# Fitting an antibody to a Campylobacter KH domain protein

The target is a KH domain-containing protein from an unclassified Campylobacter, possibly just one domain of it. The site spans helix, strand and loop, and mixes charged side chains with hydrophobic ones.

Target sequence: MVKEFIFTYAKTIAANPERLEIFVEEKENNLIDIVIMATKIDAGRLIGKSGKIITAIKTIAVNHKNTQKLNYKITVKTFDE

Starting antibody Fv: VH: QVQLQESGPGLVAPSQSLSITCTVSGFEDSAPLENWVRQPPGKGLEWLGMIANPRFTAYNSALKSRLSISKDNSKSQVFLKMNSLHTDDTARYYCARSLKNAIAYWGQGTTLTVSS VL: DIVLTQSPASLSASVGETVTITCRASGNILFNTAWYQQKQGKSPQLLVYYADTLADGVPSRFSGSGSGTQYSLKINSLQPDDFGSYYCQHNLSIPMTFGGGTKLEIK

Folding the sequences together gives this model.
């Protein structure tokens, strides 16, 4: 649910939604590591001015209907190196 | 359009290393997430790993200690290295490109036989 | 790792029939399912991604469906060119995994 929720929200923001890749990794200590891979342009859009967009994404992910107390780390990375 | 072509050694002895090169042409989109997938004779598909850039790689959990994937964008090439080969590593090896979290483009594959 | 169990492992059907192949996941994969067709001696080809979206050029007689842990590929009005092997795949998390495959033979 969280990956689908983030993917849907990110797709409304991205200029190239078909080039978004999202991966979920469950780590120790109830940590969920979510990586959003995007083009350089869309990485900037997903972060937003002063980080406002990525903060909204994190808030939505944390407030998702999950009865377990999980810690989320959400990172935006680019395909372009 | 994207085309992928694998080139490998064909036959390798056990305990040696495999190196396969994937040459990618039509590299005009900005989402170059490349995958390696193998298929033993008569068997199903097995995902080996992926690379977007030198700082973002991921591997099959069972094979992770033996695998290395790297990329040279100046040559439009992706590389698979596998150490300590077993006869069970005999398979057809594909390079492939993801789009929209699916593997949209596949090479023809190259066959590796591991035999003494 | 998420395990995908395909059924049936093999299937025989006649031209014109409708067949359904299923893929069951060991955990919720949130529509992150793709289906591939592999004809004998050829590379796999993408048919469906995100559970129900047809890839470009795929005939409309193919359809995907499902949610949660249960996904299906349906082939309406089976054609001679449809025989081969079919694989489901998840891409929710690392590692990505494939189902064991379904071999479709046409009578």
């Amino acid at each position: 649910m969280v990956k689908e929720f983030i993917f849907t929200y990110a797709k409304t923001i991205a200029a190239n939604p078909e080039r978004l890749e999202i991966f979920v990794e469950e780590k120790e200590n109830n940590l969920i590591d979510i990586v959003i891979m995007a083009t350089k342009i869309d990485a900037g859009r997903l972060i937003g001015k002063s980080g406002k967009i990525i903060t909204a994404i994190k808030t939505i992910a944390v407030n998702h209907k999950n009865t377990q107390k999980l810690n989320y780390k959400i990172t935006v990375k680019t395909f372009d190196e | 359009q994207v085309q992928l072509q694998e080139s490998g050694p064909g036959l390798v002895a056990p305990s040696q290393s495999l190196s396969i090169t994937c040459t990618v042409s039509g590299f005009e989109d900005s989402a170059p997430l490349e995958n390696w997938v193998r298929q033993p004779p008569g068997k199903g598909l097995e995902w080996l790993g992926m690379i977007a850039n030198p700082r973002f790689t991921a591997y099959n959990s069972a094979l992770k200690s033996r695998l290395s994937i790297s990329k040279d964008n100046s040559k439009s090439q992706v590389f698979l290295k596998m150490n300590s080969l077993h006869t069970d590593d005999t398979a057809r090896y594909y390079c492939a490109r993801s789009l929209k979290n699916a593997i949209a483009y596949w090479g023809q594959g190259t066959t590796l036989t591991v035999s003494s | 790792d998420i395990v995908l169990t395909q059924s049936p492992a093999s299937l025989s059907a006649s031209v014109g029939e409708t067949v359904t192949i299923t893929c069951r996941a060991s955990g919720n994969i949130l529509f992150n399912t793709a289906w591939y067709q592999q004809k004998q001696g050829k590379s796999p080809q993408l048919l469906v991604y995100y559970a129900d979206t047809l890839a470009d050029g795929v005939p409309s007689r193919f359809s995907g469906s499902g949610s949660g842990t249960q996904y299906s590929l349906k082939i309406n009005s089976l054609q001679p060119d449809d025989f081969g092997s079919y694989y489901c795949q998840h891409n929710l998390s690392i590692p990505m995994t494939f189902g064991g495959g379904t071999k479709l033979e046409i009578k």

HC and LC mark the binder's heavy and light chains, each numbered sequentially rather than by an antibody scheme. Each candidate is made from the incumbent, the best design so far, and compared with it. All structures and outcomes come from computing and comparing modelled interfaces, and none is measured.

## 1. HC p.Phe56Tyr and HC p.Asn101Phe

These mutations add a hydroxyl in CDR-H2 and an aromatic ring in CDR-H3. The starting design has no reliable placement on the target, so the old residues' partners are unknown. Computed binding goes down. The candidate's placement is uncertain too, leaving the drop unexplained.

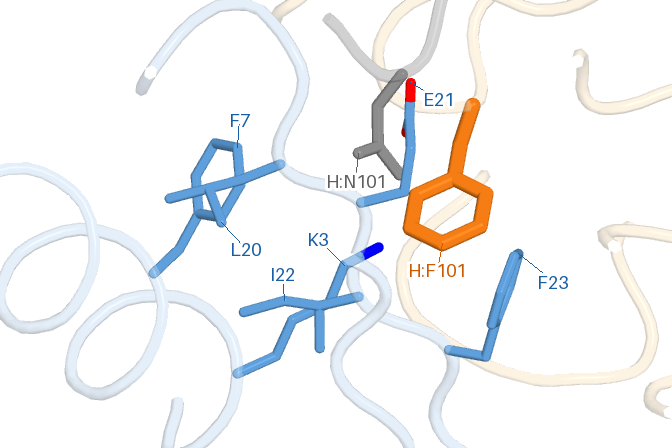
HC p.Asn101Phe, with the old side chain gray, the new one orange, and target residues including Phe7, Glu21 and Phe23 blue. The close-ups each come from a single predicted structure, whose polar contacts are dashed; the discussion ignores those that don't recur across predictions.

## 2. HC p.Asp29Lys and HC p.Asn101Tyr

A charge reversal in CDR-H1 accompanies a tyrosine in CDR-H3, at positions with no known partners. This is a poorer predicted binder, with no dependable contacts to say why.

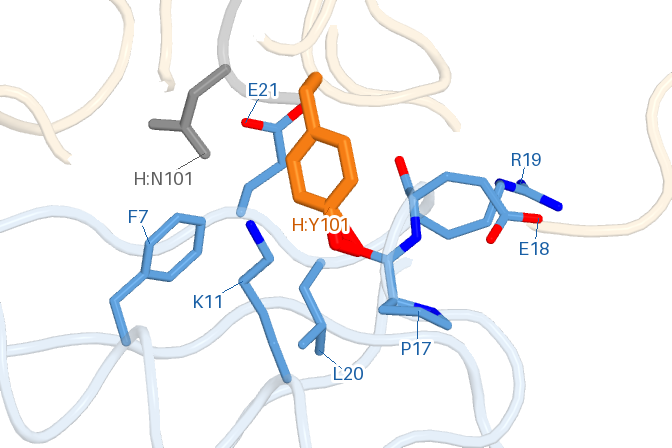
HC p.Asn101Tyr with target Phe7, Lys11, Glu18 and Glu21.

## 3. HC p.Phe56Asp and HC p.Asn101Ile

CDR-H2 trades a ring for an acid, and CDR-H3 an amide for a branched hydrocarbon. The original contacts are undefined. The pair is predicted to be damaging, and the docking remains unresolved.

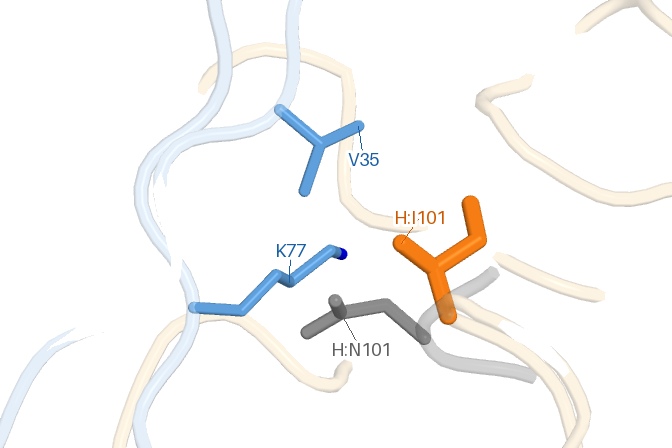
HC p.Asn101Ile with target Val35 and Lys77, the old binder laid onto the new pose.

## 4. HC p.Ser30Tyr and HC p.Asn53Met

Small polar residues in CDR-H1 and CDR-H2, neither with an assignable partner, become larger and more hydrophobic. Together they are predicted to destabilize the complex, for reasons the uncertain structure cannot supply.

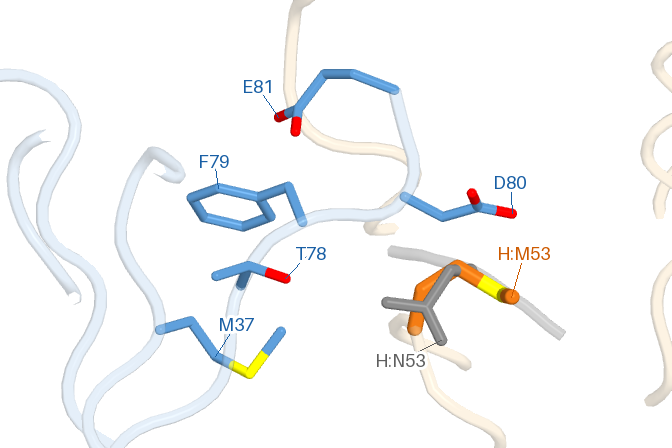
HC p.Asn53Met with target Met37, Phe79 and Glu81.

## 5. HC p.Asn53Asp

This CDR-H2 amide, whose contacts are unknown, becomes an acid of similar shape. Computed binding falls. Negative charge may be unwelcome here, though no trustworthy geometry backs that inference.

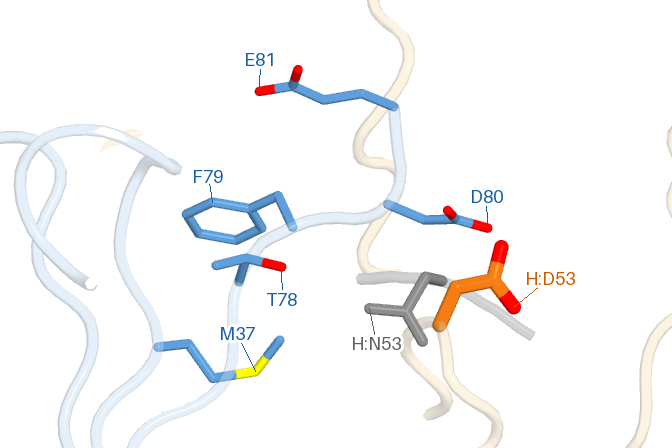
HC p.Asn53Asp with target Phe79, Asp80 and Glu81.

## 6. HC p.Asp29Phe

An aromatic ring replaces a CDR-H1 acid with no established partner. The mutation is predicted to be tolerated, without gain. The antibody finds no settled placement, and the starting design remains the incumbent.

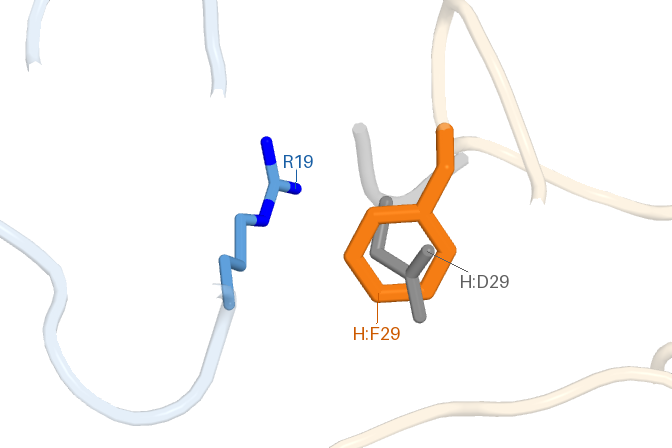
HC p.Asp29Phe with target Arg19.

## 7. HC p.Phe56Ala and HC p.Asn101Tyr

CDR-H2 loses a ring while CDR-H3 gains one, again at positions without defined contacts. The result is a poorer predicted binder, modelled too uncertainly to reveal a cause.

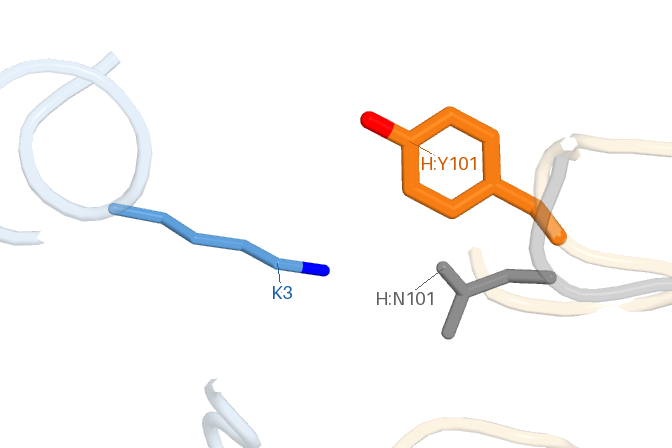
HC p.Asn101Tyr with target Lys3, the old binder superimposed on the new pose.

## 8. HC p.Ala58Arg and LC p.Ser93Ile

Small residues with no known partners give way to a long cation in CDR-H2 and a hydrophobic branch in CDR-L3. Computed binding goes up, and this candidate becomes the incumbent.

The complex now has a credible arrangement. HC Arg58 lies against target Glu25 and forms a salt bridge with it, while LC Ile93 rests on target Val24 and Glu26. Charge pairing and nonpolar contact along the same strand plausibly anchor the antibody, but neither mutation can be credited alone.

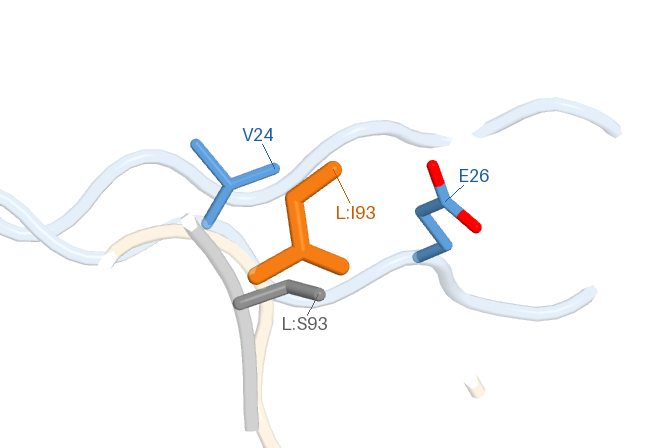
LC p.Ser93Ile with target Val24 and Glu26.

## 9. HC p.Ser30Lys and HC p.Leu33Val

In CDR-H1, HC Ser30 has no lasting target contact, whereas HC Leu33 sits against target Glu21, Phe23 and Phe79. Computed binding holds about level, so the incumbent stays.

HC Lys30 finds no steady partner, and the shorter HC Val33 reaches only target Phe23. Other contacts come and go, and gains such as a salt bridge from HC Arg58 to target Asp33 may offset the losses.

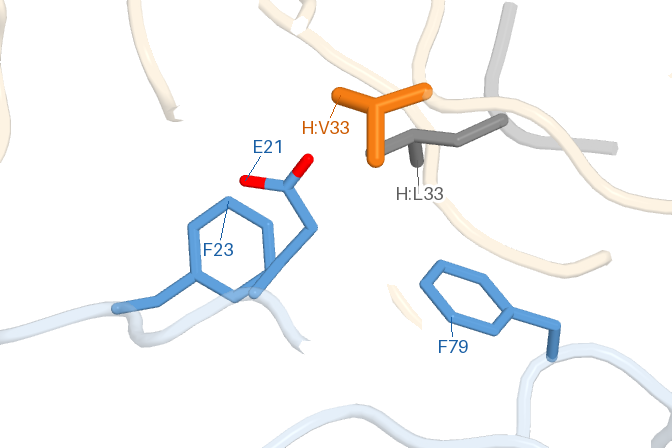
HC p.Leu33Val with target Glu21, Phe23 and Phe79.

## 10. HC p.Phe56Gln

This CDR-H2 ring covers a hydrophobic patch formed by target Phe23, Val35 and Met37. Glutamine is predicted to be tolerated, but is not kept.

HC Gln56 touches target Met37 and Lys77, and contacts shift elsewhere, with HC Pro32 reaching target Phe79. Such adjustments may compensate for the missing ring.

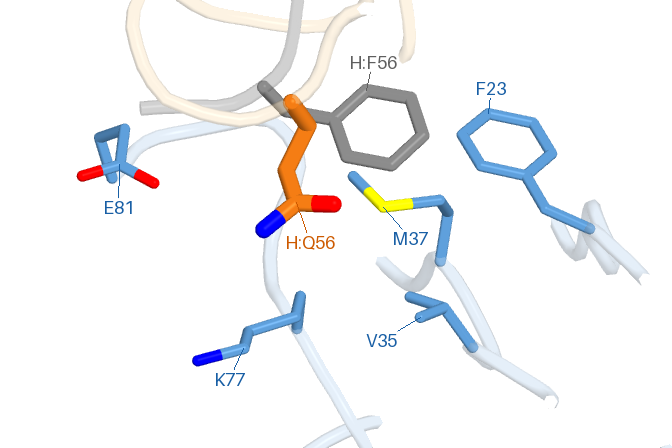
HC p.Phe56Gln with target Phe23, Val35, Met37 and Lys77.

## 11. HC p.Leu33Val and HC p.Leu99Gln

HC Leu33 contacts target Glu21, Phe23 and Phe79, while HC Leu99 in CDR-H3 only grazes target Glu18, Arg19 and Glu21. This candidate is a comparable predicted binder, and the incumbent stands.

Here HC Val33 retains target Glu21 as well as Phe23, and HC Gln99 stays peripheral. Both valine candidates preserve the Phe23 contact, which may be why the shortening is tolerated.

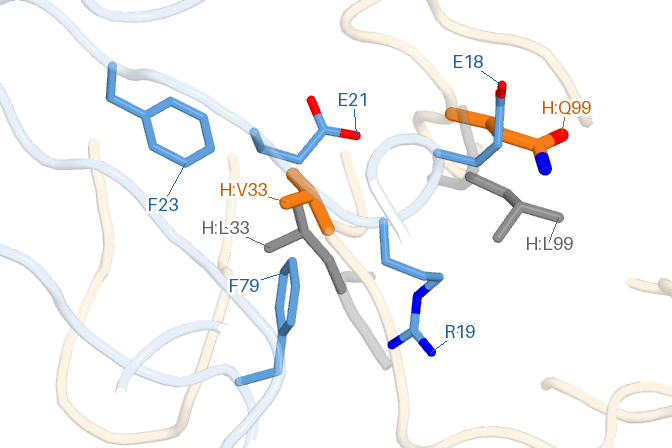
HC p.Leu33Val and HC p.Leu99Gln with target Glu18, Glu21, Phe23 and Phe79.

## 12. HC p.Asn101Gln and LC p.Leu30Tyr

HC Asn101 makes a backbone hydrogen bond to target Glu21, and LC Leu30 in CDR-L1 leans on target Lys3 and Glu4. The pair is predicted to stabilize the complex, and both mutations carry forward.

HC Gln101 keeps the backbone bond, adds further hydrogen bonding to target Glu21 and meets target Phe7. Its extra methylene probably gives the amide useful reach. LC Tyr30 settles against target Met1 and Glu4, and nearby LC Asn32 gains a hydrogen bond to target Lys3. Some contacts disappear, including the bond from HC Asn53 to the target Phe79 backbone. Either mutation, or both, could account for the gain.

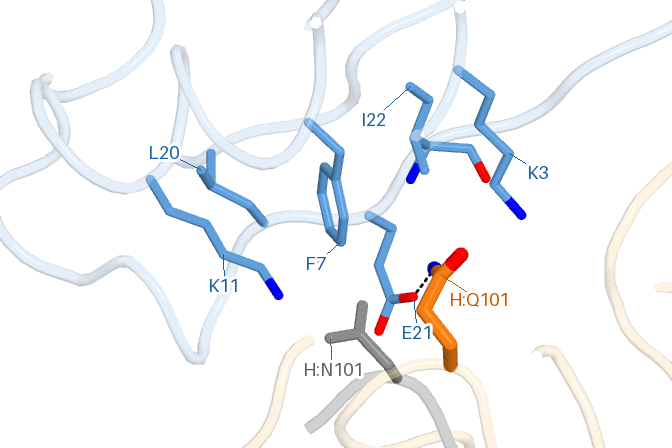
HC p.Asn101Gln with target Phe7 and Glu21.

## 13. HC p.Asp29Trp and HC p.Gln101Lys

HC Asp29 just brushes target Arg19, while HC Gln101 engages target Phe7 and Glu21. Computed binding drops, and neither mutation is kept.

HC Trp29 remains marginal. HC Lys101 touches target Glu21 but forms no salt bridge, and loses the hydrogen bonds and the Phe7 contact. LC Asn32 and LC Asn91 also lose their bonds to target Lys3. Opposite charge seems a poor substitute for a well-placed amide here, although the tryptophan may share the blame.

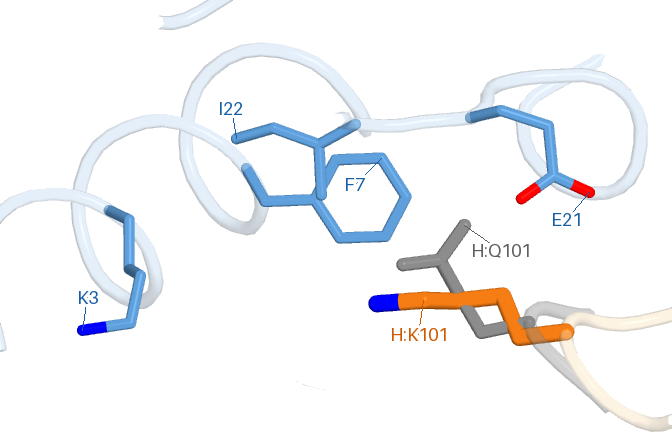
HC p.Gln101Lys with target Lys3, Phe7 and Glu21.

## 14. HC p.Ser98Leu

This CDR-H3 serine scarcely reaches target Glu21. Leucine is predicted to be advantageous and joins the incumbent.

HC Leu98 nestles against target Glu21 and Phe23, probably filling space beside the aromatic ring that serine leaves open. Elsewhere, HC Leu33 and HC Asn53 regain contact with target Phe79 and HC Pro54 meets target Glu81, while HC Ala52 lets go of target Met37 and Phe79. As the only mutation, the leucine earns the credit, though part of its effect may be indirect.

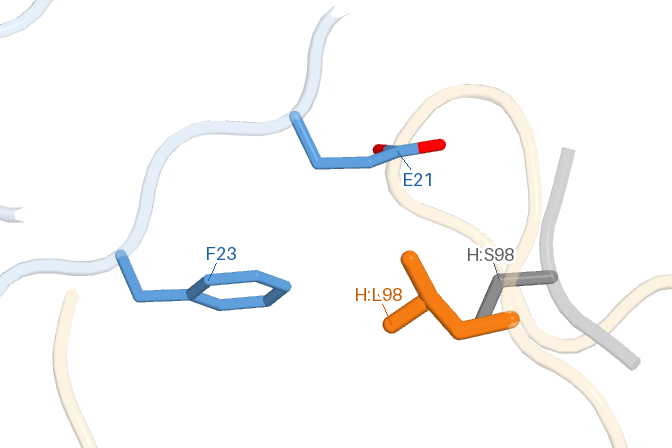
HC p.Ser98Leu with target Glu21 and Phe23.

## 15. HC p.Leu99Gln

The neighbouring leucine makes only glancing contact with target Glu21. Computed binding is essentially unchanged, so the incumbent stays.

HC Gln99 is just as peripheral, and the salt bridge from HC Lys100 to target Glu18 is lost at no evident cost. As in candidate 11, HC position 99 appears to contribute little.

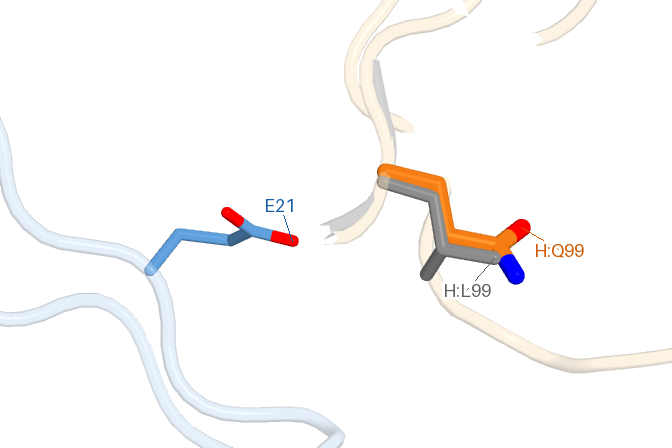
HC p.Leu99Gln with target Glu21.

## What this target wants

The overall best is candidate 14, a far better predicted binder than the start, with a confidently modelled interface. It carries HC p.Ala58Arg, HC p.Ser98Leu, HC p.Asn101Gln, LC p.Leu30Tyr and LC p.Ser93Ile.

Final sequence: VH: QVQLQESGPGLVAPSQSLSITCTVSGFEDSAPLENWVRQPPGKGLEWLGMIANPRFTRYNSALKSRLSISKDNSKSQVFLKMNSLHTDDTARYYCARLLKQAIAYWGQGTTLTVSS VL: DIVLTQSPASLSASVGETVTITCRASGNIYFNTAWYQQKQGKSPQLLVYYADTLADGVPSRFSGSGSGTQYSLKINSLQPDDFGSYYCQHNLIIPMTFGGGTKLEIK

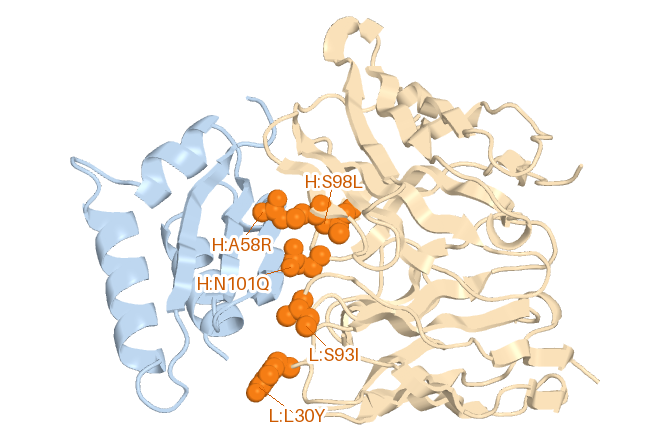
The final complex, with the target pale blue, the binder pale orange and side chains that differ from the start as orange spheres.

The predictions favor hydrophobic cover around target Phe23, supplied by HC Leu33, Met50, Phe56 and Leu98. The evidence is cleanest for leucine at HC 98, while valine at HC 33 and glutamine at HC 56 are tolerated.

Around that patch, they favor polar side chains long enough to reach the target's acids: arginine at HC 58 for Glu25 and Asp33, and glutamine at HC 101 for Glu21. The light chain contributes a hydrophobic branch at LC 93 against target Val24 and an aromatic ring at LC 30 against target Met1 and Glu4. These preferences come from paired mutations, so their individual weights are uncertain. Hydrogen bonds involving backbone, from HC Asn53 to target Thr78 and Phe79 and from LC Ile94 to target Val24, further support the modelled interface.

The predictions argue against aspartate at HC 53 and, more tentatively, against lysine or bulky hydrophobic and aromatic residues at HC 101, all tried only alongside other mutations. Changes at the fringe, at HC 29, 30 and 99, show no predicted benefit.